The target is a DNA-binding protein from unclassified Blautia.

Target sequence: MSILQRTKGNNLDSDKILLSVKEASELTGISERKLRDLMNESNFKVQIGRRTMIHRKKFERWIDQHTCIF

Starting nanobody, numbered sequentially along the chain: QVQLQESGGGLVAAGGSLRLSCAASGNISNLNNMGWYRQAPGKERELVASIILRIVTKYADSVKGRFTISRDNAKNTVYLAMASLKPEDTAVYYCAAARYNDNLPISDLEDNVDYWGQGTQVTVSS

All structures and binding effects here are computed, and would need experiments to confirm them.

## Candidate 1: L109Y/E110K

Neither Leu109 nor Glu110, in the binder's CDR3, has a steady target contact. Carrying L109Y/E110K, the binder is predicted to bind better than the starting design, and becomes the current lead.

Tyr109 grazes target Thr67, Cys68 and Ile69, and Lys110 grazes Cys68. Binder Asn33, Ile52 and Ala98 now pack against the target's terminal Phe70, although binder Tyr100 loses its hydrogen bond to target Lys34. Better enclosure of Phe70 may explain the gain, but neither replacement can be credited alone.

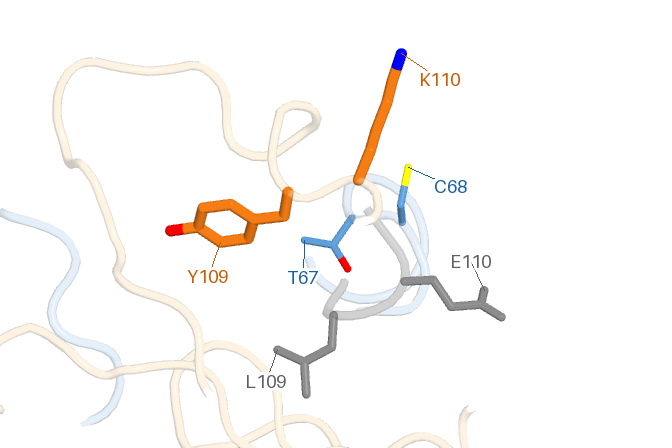
L109Y/E110K near target Thr67 and Cys68, with old side chains gray, new ones orange and target residues blue. Throughout, dashed lines are the polar contacts of just the one model drawn; the description keeps to bonds found in a majority of the models.

## Candidate 2: N32I/R54W

Binder Asn32 in CDR1 hydrogen-bonds to the backbone of target Thr28, and Arg54 in CDR2 rests against target Leu27 and Thr28. If you make N32I/R54W, predicted binding drops far below the current lead's.

No reliable pose emerges. Isoleucine cannot make that side-chain hydrogen bond and tryptophan may be too bulky, so either could be responsible.

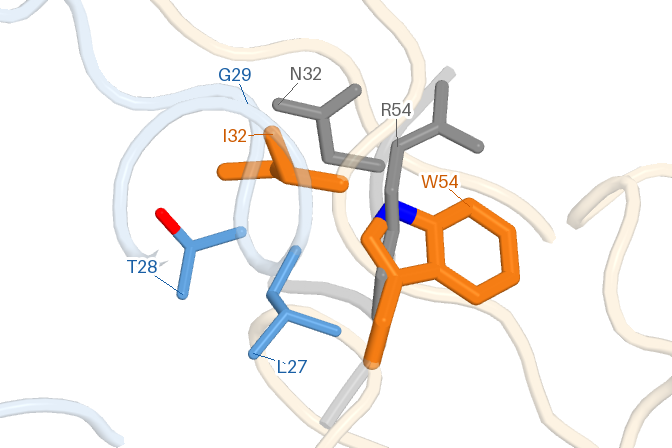
N32I/R54W beside target Leu27, Thr28 and Gly29.

## Candidate 3: L53S

Leu53 in CDR2 packs against target Ile30 and Ile63. Should the binder carry L53S, its affinity is expected to fall sharply.

The binder can no longer be placed with confidence. A small polar serine probably cannot fill the greasy space between the two isoleucines.

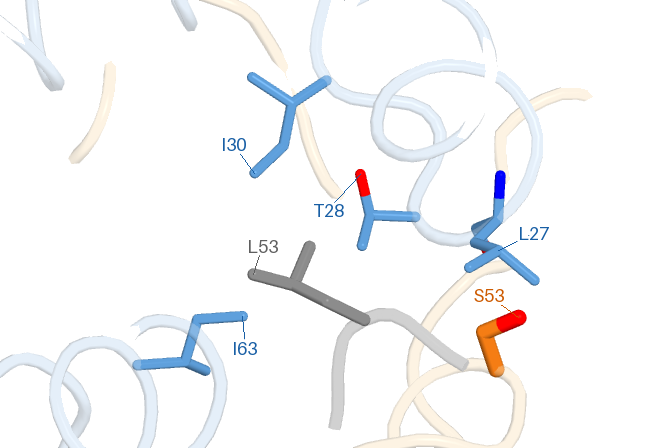
L53S overlaid on the earlier pose, with target Leu27, Thr28, Ile30 and Ile63.

## Candidate 4: A98G/K110F

In CDR3, Ala98 touches target Phe70 and Lys110 only skims target Cys68. With A98G/K110F, predicted affinity worsens.

Phe110 packs against target Trp62, Ile63, His66 and Thr67, but Gly98 holds no contact, and binder Asn33, Ser50 and Ile52 all let go of Phe70. The new aromatic packing apparently does not repay that loss.

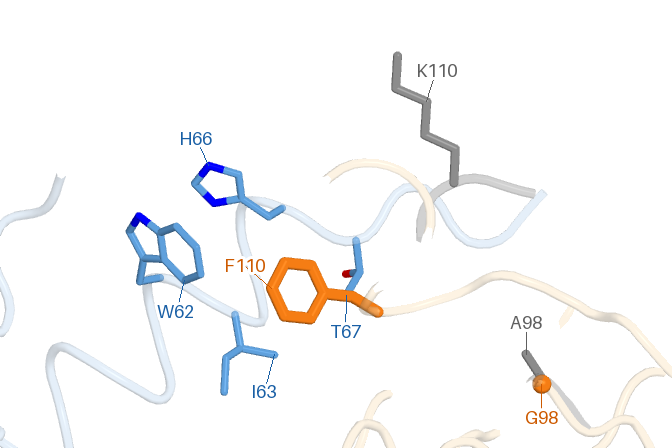
A98G/K110F with target Trp62, Ile63, His66 and Thr67.

## Candidate 5: L104I/Y109D

Leu104 in CDR3 hydrogen-bonds through its backbone to target Lys34, while Tyr109 brushes target Thr67 to Ile69. Carrying L104I/Y109D, the binder is essentially unchanged in predicted binding, so the current lead stays.

Ile104 has no lasting contact, and Asp109 still brushes Cys68 and Ile69. Neither original side chain seems essential here.

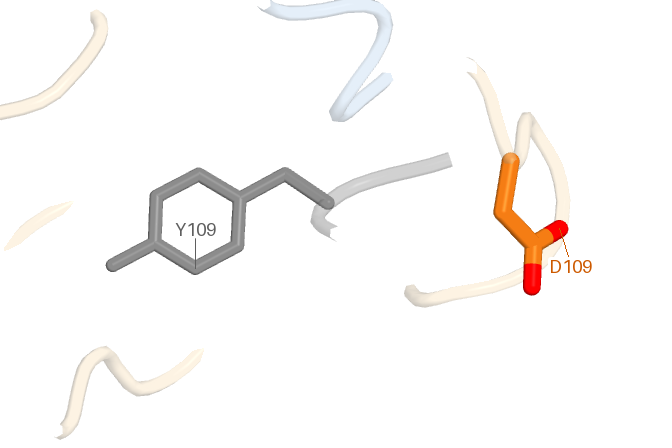
The Y109D replacement, with no target residue close enough to draw.

## Candidate 6: L53G

This replacement removes the leucine side chain that sits against target Ile30 and Ile63. If you make L53G, computed binding goes down steeply.

No dependable pose is found. Since glycine fares as poorly as serine, the likely problem is the missing hydrophobic bulk.

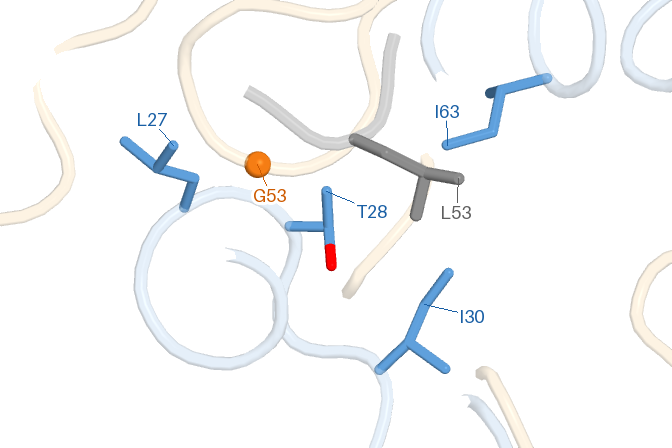
L53G among target Leu27, Thr28, Ile30 and Ile63.

## Candidate 7: N33V/A98V

Asn33 in CDR1 and Ala98 in CDR3 both lie against target Phe70. Should the binder carry N33V/A98V, its predicted affinity will fall.

Val33 only grazes target Ile69, and Val98 makes no steady contact. Binder Ser50 and Ile52 also lose Phe70, although Lys110 reaches it. Two branched side chains may distort the ring's pocket.

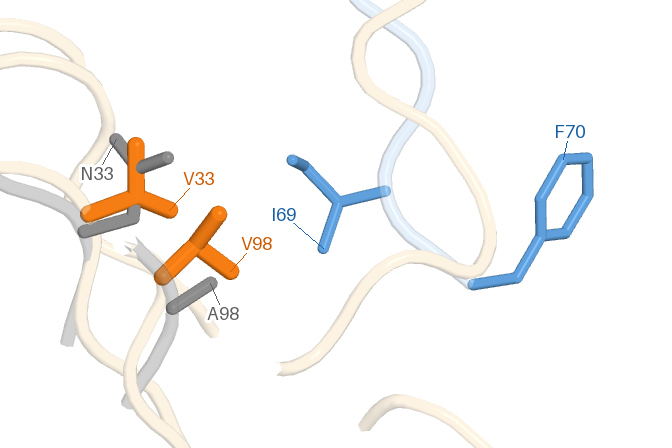
N33V/A98V next to target Ile69 and Phe70.

## Candidate 8: R54F/Y100R

Binder Arg54 leans on target Leu27 and Thr28, and Tyr100 in CDR3 covers target Gly29 and Ile30. With R54F/Y100R, modelled affinity is much worse.

The pose becomes too uncertain to read. Arg100 would bring positive charge near target Lys34, but both aromatics tried at position 54 also accompany large drops, so the cause is unresolved.

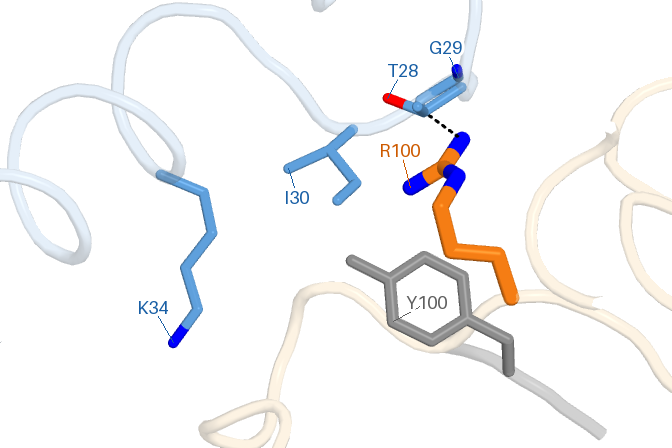
Y100R with target Thr28, Gly29, Ile30 and Lys34.

## Candidate 9: L53G/K110E

Binder Leu53 bridges target Ile30 and Ile63, and Lys110 lightly touches target Cys68. Carrying L53G/K110E, the binder is severely impaired in predicted binding.

Again there is no trustworthy pose. L53G does this by itself, so we learn little about restoring Glu110.

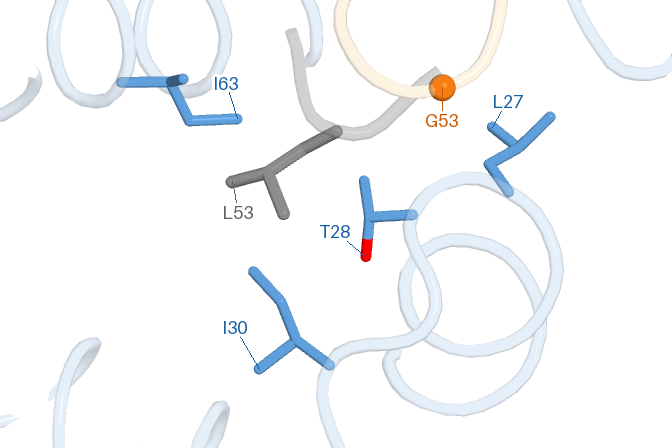
L53G overlaid on the earlier pose, near target Leu27, Thr28, Ile30 and Ile63.

## Candidate 10: N33V

Binder Asn33, which contacts target Phe70, is now replaced alone. If you make N33V, predicted binding goes down.

Val33 still packs on the ring, but binder Ile52 no longer does, and Leu104 loses its backbone bond to target Lys34. Valine seems to unsettle its neighbours, which could also account for the result with N33V/A98V.

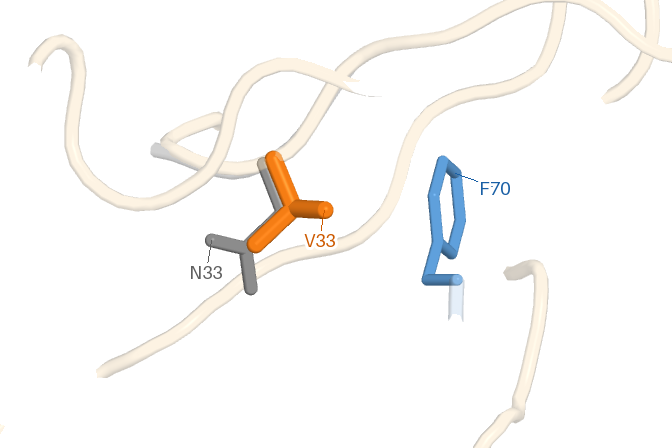
N33V beside target Phe70.

## Candidate 11: L104F/S107N

Binder Leu104 has its backbone bond to target Lys34, and Ser107 in CDR3 skims target His66. Should the binder carry L104F/S107N, its affinity is expected to hold about steady, and the current lead is kept.

Phe104 trades that bond for packing against target Thr67, while Asn107 remains a glancing contact. Both positions look fairly tolerant.

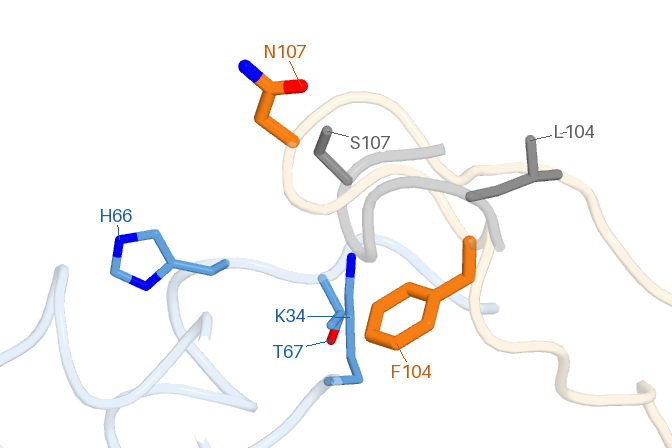
L104F/S107N with target Lys34, His66 and Thr67.

## Candidate 12: A96F

Ala96, at the base of CDR3, touches target Phe70. With A96F, predicted affinity is roughly maintained, and the replacement is not carried forward.

Phe96 has no steady contact, and binder Asn33, Ser50 and Ile52 lose Phe70. Meanwhile, binder Lys58 gains a hydrogen bond to the backbone of target Asp64, and Lys110 packs on target Thr67. Similar losses accompany a drop in candidate 4, so contacts do not fully explain this tie.

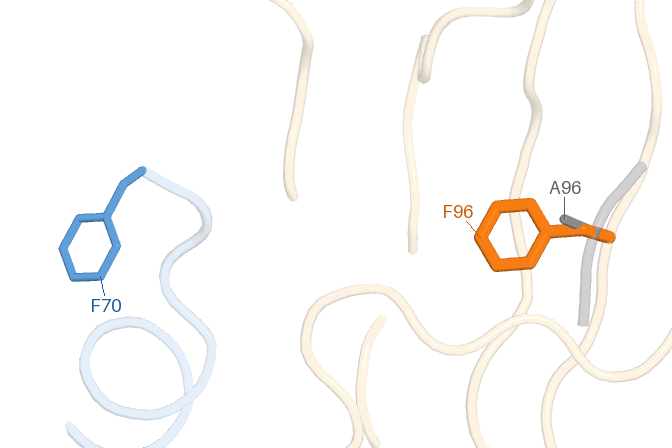
A96F near target Phe70.

## Candidate 13: D111G

Asp111 in CDR3 makes only slight contact with target Ile69. Carrying D111G, the binder is improved in predicted binding and becomes the current lead.

Gly111 lightly touches target Cys68, Ile69 and Phe70. Such faint contacts explain little, but glycine may let the loop settle closer to the target's tail, and it removes a negative charge near the C-terminus.

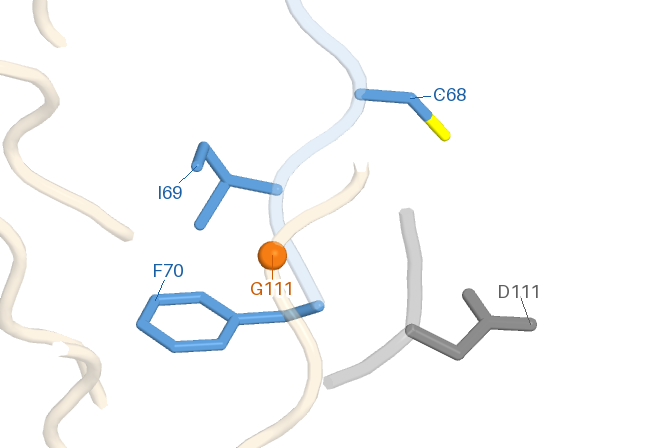
D111G alongside target Cys68, Ile69 and Phe70.

## Candidate 14: A98N/I106Q

Binder Ala98 contacts target Phe70, and Ile106 in CDR3 packs against target Lys34, Trp62 and His66. If you make A98N/I106Q, computed binding goes down.

Asn98 keeps its contact, whereas Gln106 merely brushes Trp62 and His66. A polar amide probably suits this largely nonpolar patch poorly, though Asn98 may share the blame.

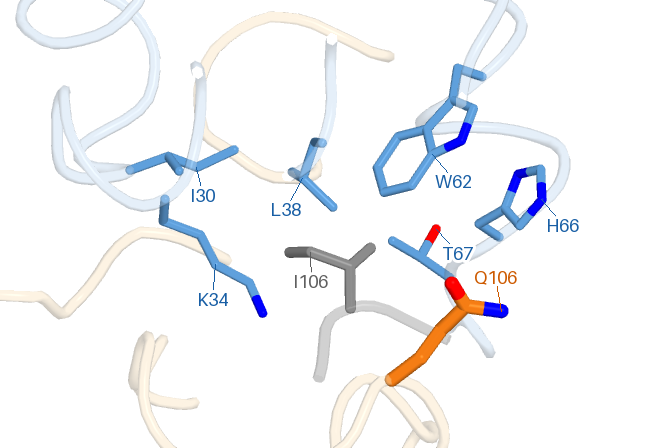
I106Q with target Ile30, Lys34, Leu38, Trp62, His66 and Thr67.

## Candidate 15: N103D/I106F

Asn103 in CDR3 grazes target Lys34, and binder Ile106 sits against Lys34, Trp62 and His66. Should the binder carry N103D/I106F, its predicted affinity will rise, making this the current lead.

Phe106 packs against target Ile30, Lys34, Leu38, Trp62 and Thr67, with a backbone hydrogen bond to Thr67. Binder Tyr100 regains its bond to Lys34, while a few contacts elsewhere lapse. The ring plausibly fills the hollow better. Asp103 has no steady contact, but its charge could still help near Lys34.

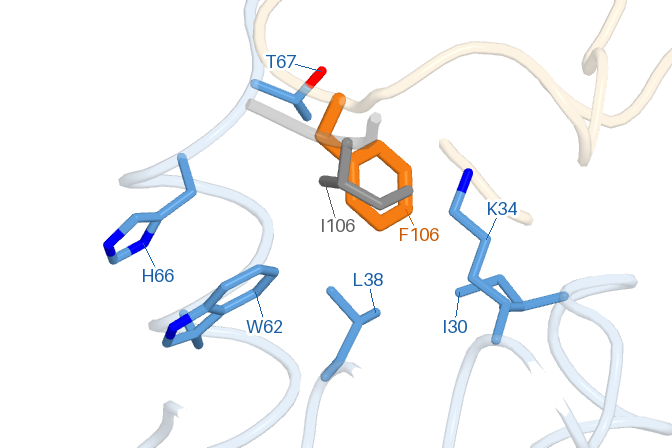
I106F amid target Ile30, Lys34, Leu38, Trp62, His66 and Thr67.

## Candidate 16: Y100I/Y109R

Binder Tyr100 covers target Gly29 and Ile30 and hydrogen-bonds to Lys34, while Tyr109 packs on target Ile69. With Y100I/Y109R, predicted affinity worsens greatly.

Ile100 retains only Gly29, and Arg109 just skims target Cys68. Binder Asp102 also loses its packing on target Ser31 and Lys34 and its backbone bond to Lys34. Tyr100 may brace this stretch of loop, although it is never replaced alone.

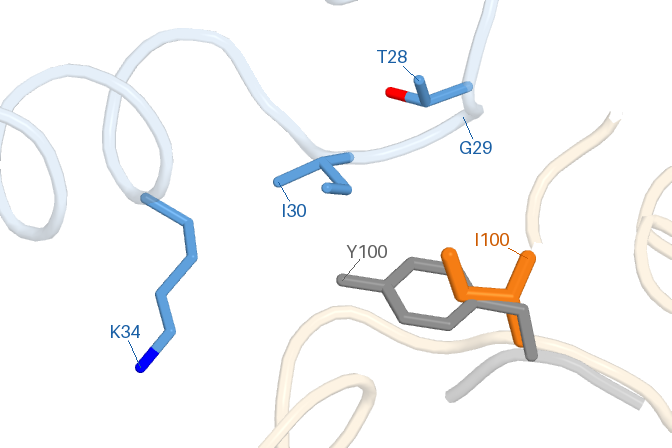
Y100I near target Thr28, Gly29, Ile30 and Lys34.

## Candidate 17: I52A/A96L

Ile52 in CDR2 packs against target Ile63, Ile69 and Phe70, and binder Ala96 also touches Phe70. Carrying I52A/A96L, the binder is predicted to bind less well.

Ala52 reaches only Ile69. Leu96 keeps Phe70, but binder Asn33 loses it. Since a large residue at 96 is tolerated in an earlier lead, the shrunken side chain at 52 is the likelier cause.

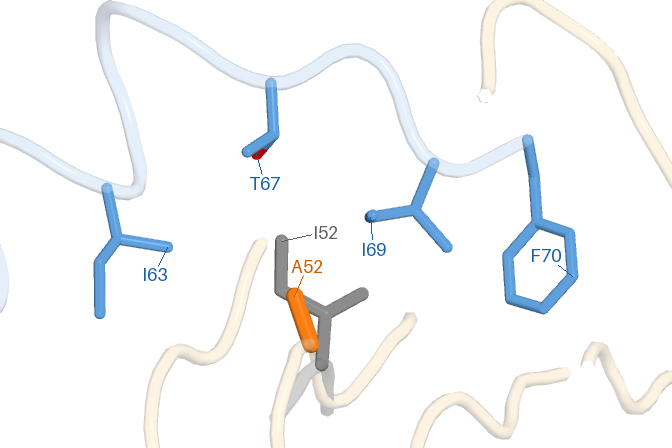
I52A with target Ile63, Thr67, Ile69 and Phe70.

## Candidate 18: L104H/F106L

Binder Leu104 bonds through its backbone to target Lys34, and Phe106 fills the hollow between target Ile30, Lys34, Leu38, Trp62 and Thr67. If you make L104H/F106L, modelled binding goes down.

His104 preserves the backbone bond. Leu106 loses Ile30, Lys34 and the hydrogen bond to Thr67, and binder Tyr100 releases Lys34. Given the earlier tolerance at 104, this suggests that leucine underfills the hollow.

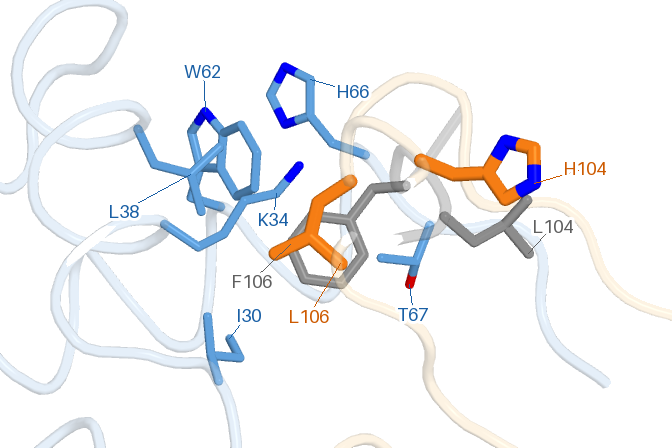
L104H/F106L with target Ile30, Lys34, Leu38, Trp62, His66 and Thr67.

## Candidate 19: G111L

In the current lead, binder Gly111 forms a backbone-to-backbone hydrogen bond with target Cys68. Should the binder carry G111L, its affinity is expected to fall.

Leu111 packs on target Phe70, but the Cys68 bond disappears, binder Asn33 and Ile52 lose target Ile69, and Tyr100 loses its bond to target Lys34. Glycine beats both aspartate and leucine here, probably because it allows a close backbone approach.

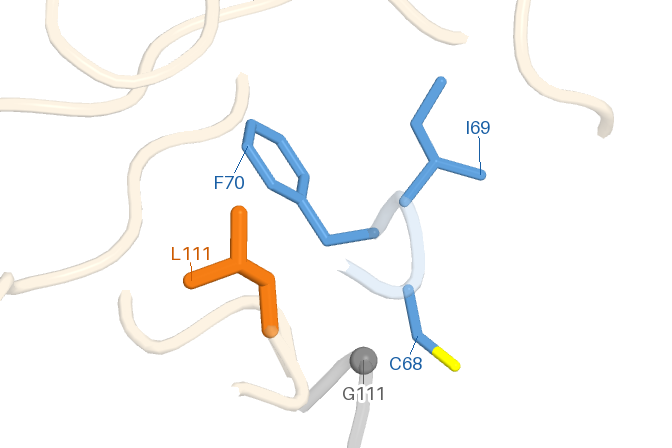
G111L beside target Cys68, Ile69 and Phe70.

## What this target wants

The best design overall is candidate 15, which carries N103D/I106F/L109Y/E110K/D111G. It is predicted to bind far better than the starting nanobody, with moderate confidence in the modelled interface.

Final sequence: QVQLQESGGGLVAAGGSLRLSCAASGNISNLNNMGWYRQAPGKERELVASIILRIVTKYADSVKGRFTISRDNAKNTVYLAMASLKPEDTAVYYCAAARYNDDLPFSDYKGNVDYWGQGTQVTVSS

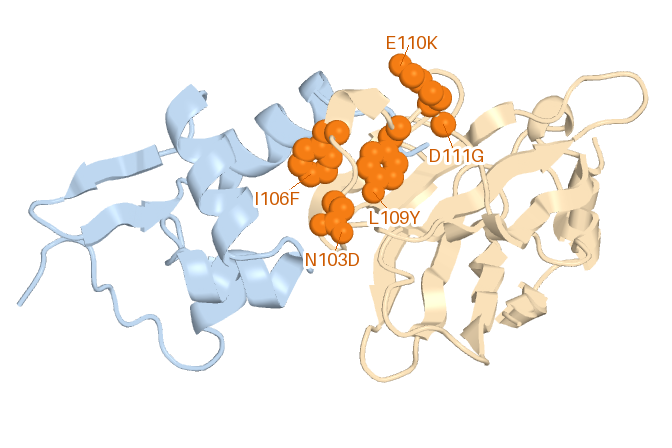
The final complex, with the target pale blue, the binder pale orange and side chains that differ from the start as orange spheres.

The predictions favor hydrophobic bulk in CDR2, above all Leu53 against target Ile30 and Ile63, with Ile52 reaching toward the tail. In CDR3 they favor an aromatic Phe106 against target Leu38 and Trp62, Tyr100 over target Gly29 and Ile30, and glycine at 111 beside target Cys68. Target Phe70 sits in a pocket that includes binder Asn33, Tyr37, Leu47, Ser50, Ile52, Ala96 and Ala98, and no replacement tried there improves predicted binding.

Binder Asp102 hydrogen-bonds to target Ser31 and Lys34, and binder Lys58 forms a salt bridge with target Asp64, though neither is tested by replacement. Binder positions 104 and 107 look the most forgiving.

The predictions argue against small residues at binder position 53, valine at 33 and leucine at 111. On the weaker evidence of paired replacements, they also disfavor shrinking Ile52, a smaller or polar residue at 106, aromatics at 54, and giving up Asn32, Ala98 or Tyr100.